# Substitutions in a minibinder against an Hsp20/alpha crystallin family protein

The target is an Hsp20/alpha crystallin family protein from unclassified Gemmatimonadaceae.

Target sequence: MVYRTTLSPIGSLRRELDRFFDDAVARVAPITASWTPAVDIRETKDAWEFAVEIPGVDPAQVEVTAEARVLKIRGQKEIVRKEGDEDARWLSTERISGAFERSFRLPAQVREDAIEARYAHGVLTVTVPKAEVPARKIEVRTV

Starting binder sequence: RLIVDEASFEAIAEMTPSNRDAFALLFDDALARAAQAFNNRPDPDGPQVQFTYTLRDGDQIIFIFEIDPDGNLRLRIRYDRRRR

Predicted structure:
């Protein structure tokens, strides 16, 4: 039991969570992206891993950023369709193209400066290493 | 508008510090998935959508979303501890 009994820990957490939920709703409704890629998320002992499914995307058109502990994965998927071919006609076109974005708030103990991204087989793999909390020696003052 | 039920706050308070540290990331994922599911198939009956995340220690965080009759997005969070 905390030696202070007049303030509920749940009450303080509730106010922070209310703000957290309000901020999340504003962030998750992006209106500039044309589509949202599927993402698999995995936690290991040493890292958070994101597998972002962006088939047919040029990796030069992908931007991965981490700022203020927000991971953003955004880019542009272009589909070049040949026109003016007298021997061919497009009968149906349904592949999704255009701008894409996914965002995630990262946990507190990560190394943003060591994030790595690798693209293979239409999947962008982003690895966010965990940070260790350094032990600190607490100096005892004598005066 | 997002409406979070009362029991959800208690579920979050029960999480270990390590699992609570992951909560924001997992919630951002669950919310984006819920928004996409409801945008693709707006159903007047508003069936709920549920996402379950199993953490490294075996505990589970469950996010349950539904659209209420007034059009608000409702969220229930459950936290199931692995038996130890």
């Amino acid at each position: 039991m905390v030696y202070r009994t007049t303030l509920s820990p749940i009450g303080s957490l509730r106010r922070e969570l209310d703000r957290f939920f309000d901020d999340a709703v504003a962030r998750v409704a992006p209106i500039t992206a044309s589509w949202t890629p599927a993402v698999d998320i995995r936690e290991t002992k040493d890292a958070w891993e994101f597998a972002v499914e962006i088939p047919g995307v040029d990796p030069a058109q992908v931007e991965v950023t981490a700022e203020a502990r927000v991971l953003k994965i955004r880019g542009q998927k272009e589909i070049v369709r040949k026109e003016g071919d007298e021997d061919a006609r497009w009968l149906s076109t349904e592949r999704i193209s255009g701008a894409f974005e996914r965002s995630f708030r990262l946990p507190a103990q990560v190394r943003e400066d060591a994030i790595e991204a690798r693209y293979a087989h239409g999947v962008l793999t982003v690895t966010v290493p965990k940070a260790e909390v350094p032990a600190r020696k607490i100096e005892v003052r004598t005066v | 508008r997002l409406i979070v039920d009362e029991a959800s706050f208690e579920a979050i308070a029960e999480m270990t510090p390590s699992n609570r540290d992951a909560f924001a990331l997992l919630f951002d994922d669950a919310l984006a998935r819920a928004a996409q599911a409801f945008n693709n198939r707006p159903d007047p009956d508003g069936p709920q959508v549920q996402f379950t995340y199993t953490l490294r220690d075996g505990d589970q965080i469950i996010f349950i979303f539904e659209i209420d009759p007034d059009g608000n997005l409702r969220l229930r969070i459950r936290y199931d501890r692995r038996r130890r």

All structures and binding outcomes described here are computational predictions, not measurements.

## Trial 1: A22L

A22L, in the binder's second helix, is predicted to be tolerated. Alanine already touches target W48, and leucine extends that contact to target P107. The added nonpolar surface brings no evident benefit, so the starting design is kept.

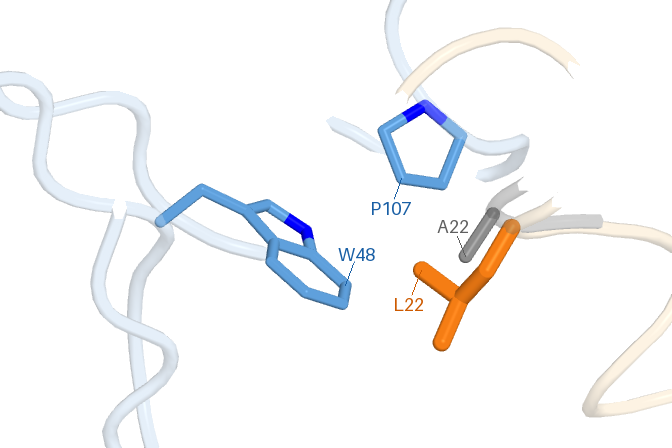
A22L beside target W48 and P107, with the old side chain in gray, the new one in orange and target residues in blue. The close-ups each come from a single predicted structure, whose polar contacts are dashed; a bond that most other predictions lack is treated as absent in the text.

## Trial 2: F9W/F23I

With F9W/F23I, the modelled interface deteriorates sharply, and the pair is discarded. Binder F9, in the first helix, lies against target R14 and L17, while binder F23, in the second, meets target F20 and F21. The variant cannot be placed reliably on the target. A bulkier ring at 9 or the loss of the ring at 23 could be responsible.

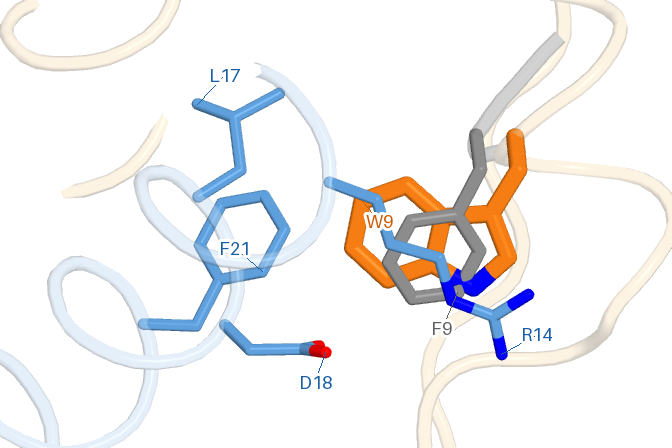
F9W with target R14, L17, D18 and F21.

## Trial 3: L2G

L2G is predicted to be damaging and is not kept. Leucine in the binder's first strand covers target F21 and V25, whereas glycine offers only a backbone hydrogen bond to target D22. That bond probably cannot compensate for uncovering a hydrophobic patch, and binder F23 also loses contact with target F21.

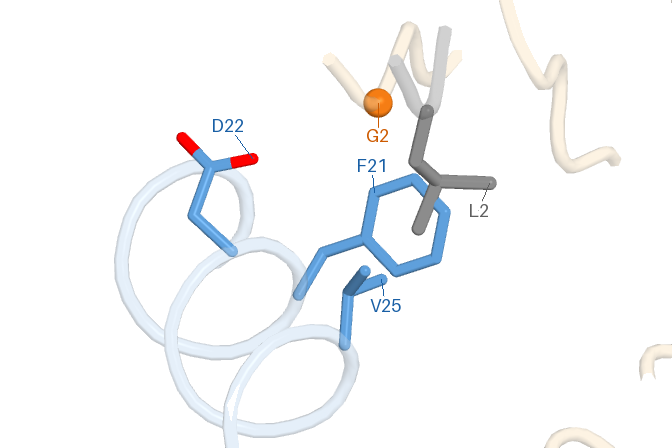
L2G with target F21, D22 and V25.

## Trial 4: L25I

L25I improves the modelled interface greatly and gives the best design so far. Both side chains sit in the second helix and contact target I41, W48, F50 and P107. A backbone hydrogen bond to target R105 disappears, while binder D21 gains contact with target W48. These changes do not explain so large a gain, although the beta-branched isoleucine may fit this hydrophobic pocket more closely.

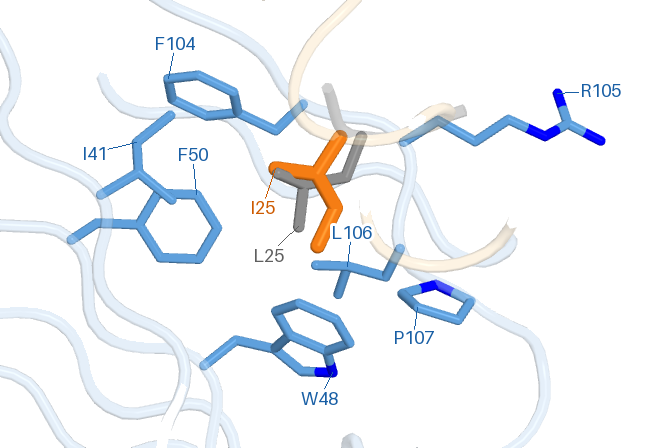
L25I among target I41, W48, F50 and F104 to P107.

## Trial 5: A24I/D28S

A24I/D28S is predicted to be advantageous and joins L25I in the best design so far. Binder A24 touches only target F20, but isoleucine also reaches target R105 and P107. Serine at binder position 28 gives up the salt bridge to target R27, yet retains contact with target F104 and the hydrogen bond to the target R105 backbone. Wider packing may outweigh the lost charge pair, though neither substitution is tested alone.

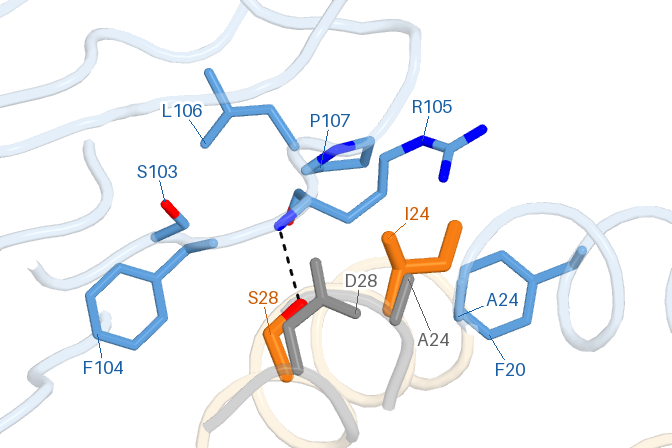
A24I and D28S with target F20, A24 and S103 to P107.

## Trial 6: F9Y/I12V/A32T

The modelled interface improves with F9Y/I12V/A32T, and all three are carried forward. Tyrosine at binder position 9 keeps the ring against target R14 and L17 and adds a hydrogen bond to target D18. Binder V12 still touches target L17, although positions 9 and 12 both relinquish target F21. In the second helix, T32 rests against target R102, which alanine only grazes. The new hydrogen bond and this fuller contact are plausible contributors, but their effects cannot be separated.

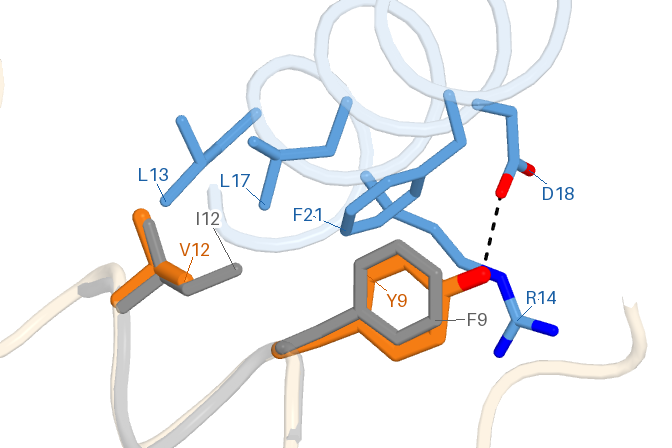
F9Y and I12V with target L13, R14, L17, D18 and F21.

## Trial 7: E6D/Q36V

E6D/Q36V is predicted to be tolerated, leaving the best design so far unchanged. The shorter acid in the binder's first helix preserves the salt bridge to target R14. Valine in the second helix touches target loop residue T36 as glutamine does, so both contacts survive.

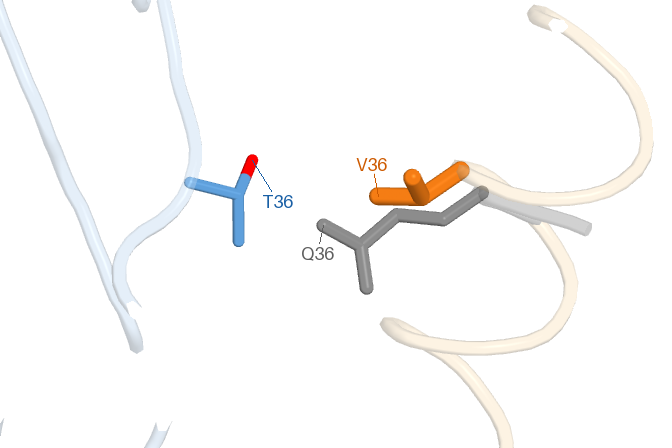
Q36V beside target T36.

## Trial 8: D29E

The modelled interface deteriorates with D29E, so aspartate stays. Binder D29, in the second helix, forms a salt bridge with target R102 and lies against target I41 and F104. Glutamate keeps the salt bridge and I41 but loses F104. Charge alone therefore seems insufficient here, as the extra methylene apparently spoils the fit.

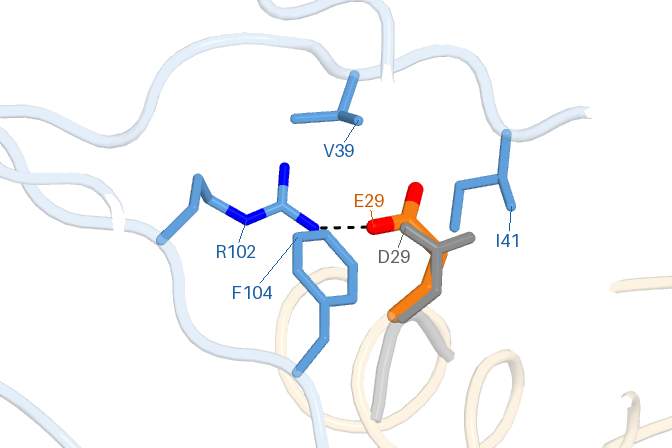
D29E with target V39, I41, R102 and F104.

## Trial 9: E6D

E6D alone leaves the modelled interface about as good as before and is not adopted. Either acid pairs with target R14, so length appears less critical here than at binder position 29. The result also suggests that Q36V has little effect in trial 7.

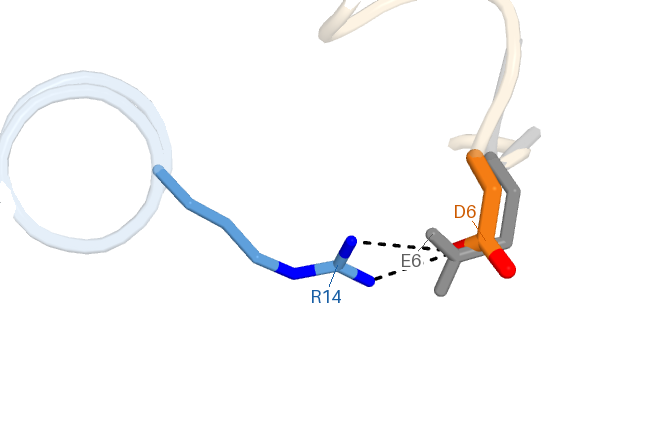
E6D beside target R14.

## Trial 10: A7S/I24T

A7S/I24T is predicted to be tolerated but is not carried forward. Binder position 7, in the first helix, has no consistent target contact with either residue. Threonine at binder position 24 matches isoleucine's contacts with target F20, R105, L106 and P107, suggesting that a smaller, partly polar branched side chain can serve there.

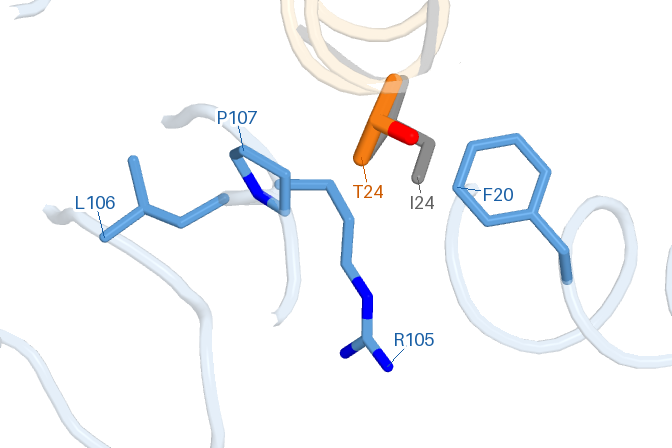
I24T with target F20, R105, L106 and P107.

## Trial 11: A13K/F27Y/L31R

The modelled interface holds steady with A13K/F27Y/L31R, and none is retained. Lysine in the binder's first helix makes fuller contact with target L13 than alanine does. In the second helix, Y27 preserves the ring's contacts with target F20, F21 and A24, while R31 exchanges leucine's packing against target V25 for glancing contacts. These positions may accept polar groups, or small gains and losses may cancel.

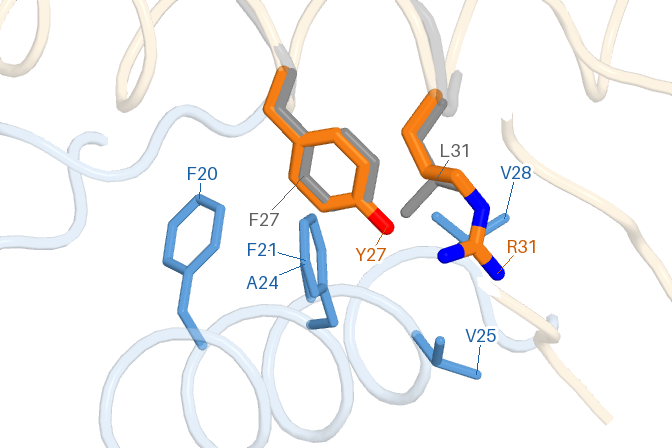
F27Y and L31R with target F20, F21, A24, V25 and V28.

## Trial 12: A13V/I25P

A13V/I25P is predicted to be damaging and is set aside. Binder V13 makes fuller contact with target L13, but P25 retains only target W48 and F50, losing I41 and P107. Proline also lacks a backbone NH and can distort a helix, making it the likelier cause.

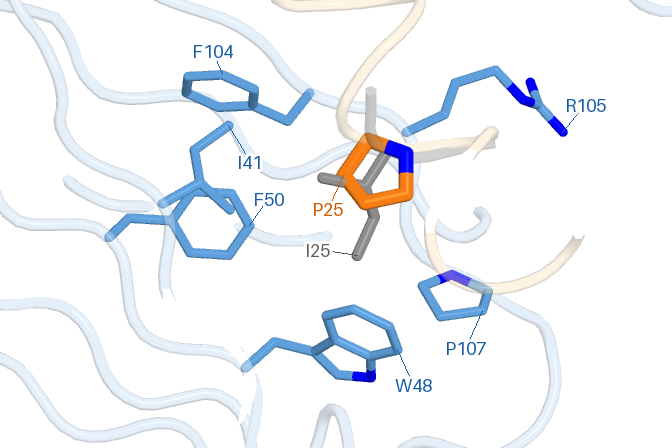
I25P with target I41, W48, F50, F104, R105 and P107.

## Trial 13: Y9E/A22I

Y9E/A22I causes a large deterioration in the modelled interface and is dropped. Glutamate at binder position 9 forms a salt bridge with target R14, but tyrosine's packing and its hydrogen bond to target D18 vanish, as does binder E6's salt bridge. Binder I22 still touches target W48. Losing the ring is the more probable explanation, although A22I is not tested separately.

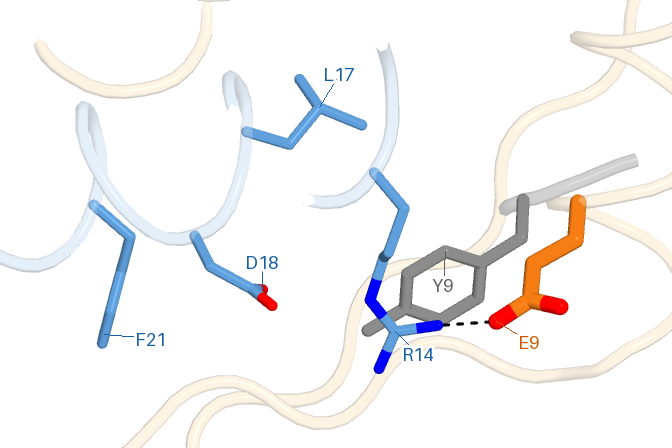
Y9E with target R14, L17, D18 and F21.

## Trial 14: I24V/I25T/L75S

I24V/I25T/L75S is predicted to be severely damaging and is not kept. Binder V24 loses target L106 and P107. Binder T25 loses target W48 and P107, despite gaining target F104 and a hydrogen bond to the target R105 backbone. Serine at 75, in the binder's fourth strand, abandons target F21. Hydrophobic contact shrinks at every substituted position, so the cost may be shared.

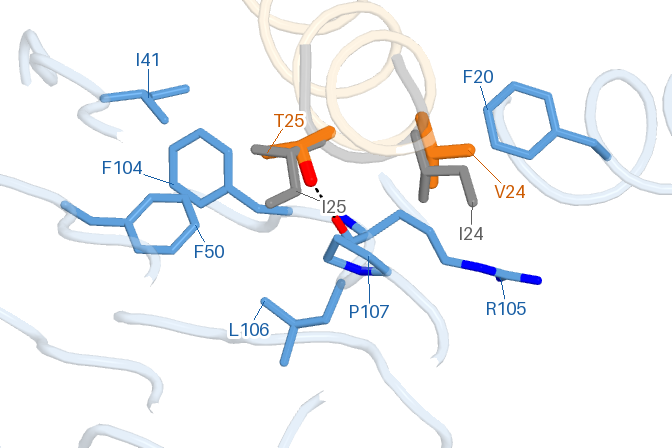
I24V and I25T with target F20, I41, F50 and F104 to P107.

## Trial 15: A22L/F23R/I25D

A22L/F23R/I25D is also predicted to be severely damaging and is discarded. No reliable binding arrangement emerges. Since A22L alone is tolerated in the starting design, suspicion falls on the new charges. Arginine replaces a ring facing target F20 and F21, and aspartate would be costly to bury in the pocket lined by target I41, W48 and F50.

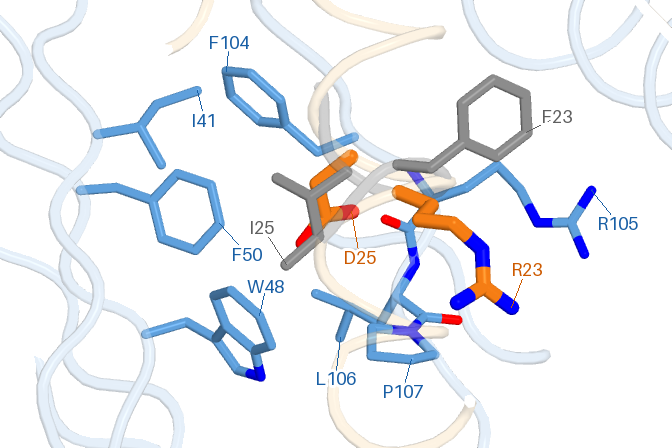
F23R and I25D, laid onto the earlier design's pose, with target I41, W48, F50 and F104 to P107.

## Trial 16: A22M/F23W

The modelled interface deteriorates greatly with A22M/F23W, so neither is adopted. Binder M22 maintains contact with target W48, and W23 adds target L17 to F20 and F21. The contacts do not account for the outcome, though the larger indole may fit poorly against the target helix.

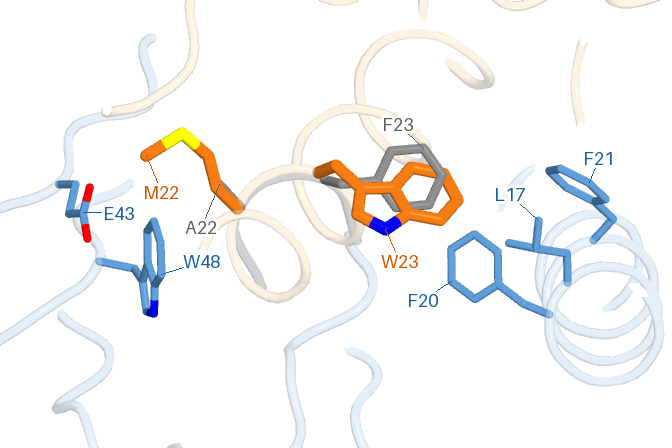
A22M and F23W with target L17, F20, F21, E43 and W48.

## Trial 17: F23H/T32E/Q36Y

F23H/T32E/Q36Y is predicted to be damaging and is not carried forward. Binder E32 gains a salt bridge to target R102 and a hydrogen bond to the target S103 backbone, while Y36 extends from target T36 to I31 and W35. Binder H23, however, only brushes target L17, F20 and F21. Weaker packing by this smaller, more polar ring may outweigh the additions.

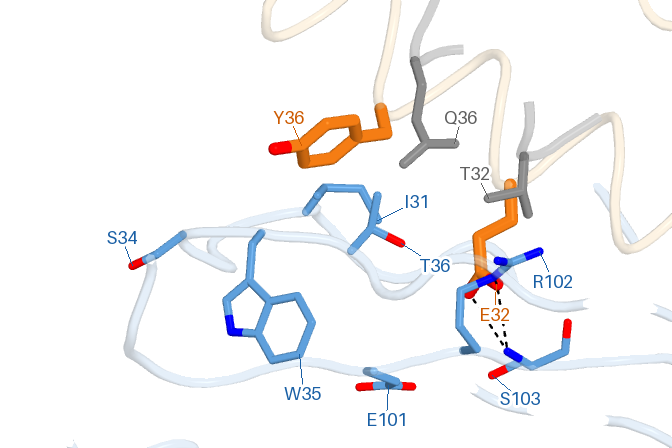
T32E and Q36Y with target I31, S34 to T36 and E101 to S103.

## Trial 18: L2M/A22V/I77V

With L2M/A22V/I77V, the modelled interface deteriorates, and the variant is dropped. Binder M2 still covers target F21 and V25, and V22 still touches target W48. In the fourth strand, however, V77 no longer reaches target F21 consistently. That loss is a plausible cause, though it is not isolated.

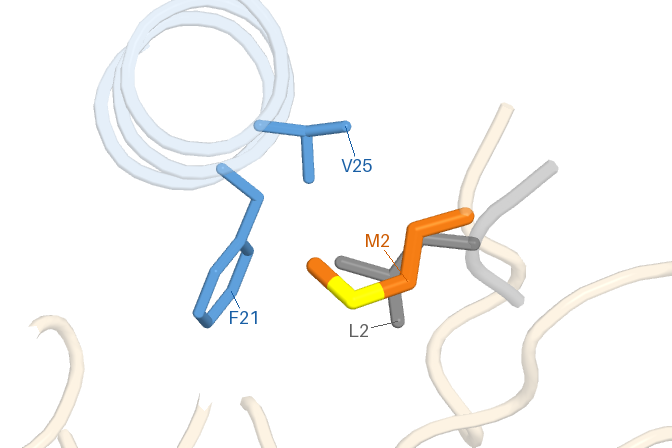
L2M beside target F21 and V25.

## The final design

The best design overall comes from trial 6 and carries F9Y/I12V/A24I/L25I/D28S/A32T. Its modelled interface is confidently predicted and greatly improved over the start.

Final binder sequence: RLIVDEASYEAVAEMTPSNRDAFIILFSDALTRAAQAFNNRPDPDGPQVQFTYTLRDGDQIIFIFEIDPDGNLRLRIRYDRRRR

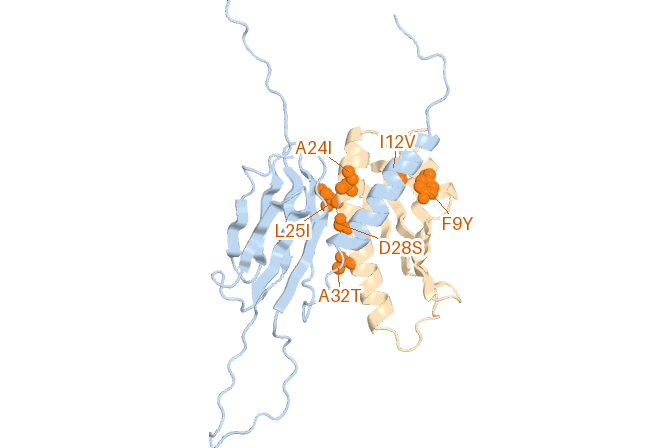
The final complex, with the target in pale blue, the binder in pale orange and side chains that differ from the start as orange spheres.

## What the predictions favor

The predictions favor close hydrophobic packing on two target surfaces. The pocket formed by target I41, W48, F50 and P107 is best served by isoleucine at binder position 25, with isoleucine or threonine beside it at 24. The target helix bearing L17, F20, F21 and V25 is best covered by phenylalanine at binder position 23, phenylalanine or tyrosine at 27, and large aliphatic residues at 2, 75 and 77.

Among polar contacts, the favored design has tyrosine at binder position 9 for target D18, either acid at 6 for target R14, and aspartate at 29 for target R102 and F104. Binder S28 and T32 accompany improvements, although neither is tested alone.

The predictions argue against glycine at binder position 2 and glutamate at 29. Less certainly, because these changes come in combinations, they disfavor replacing F23, putting tryptophan or glutamate at 9, placing proline or polar residues at 25, and shortening 75 or 77. Designs that gain a salt bridge or hydrogen bond while giving up packing on the target's aromatic residues generally fare worse in the models.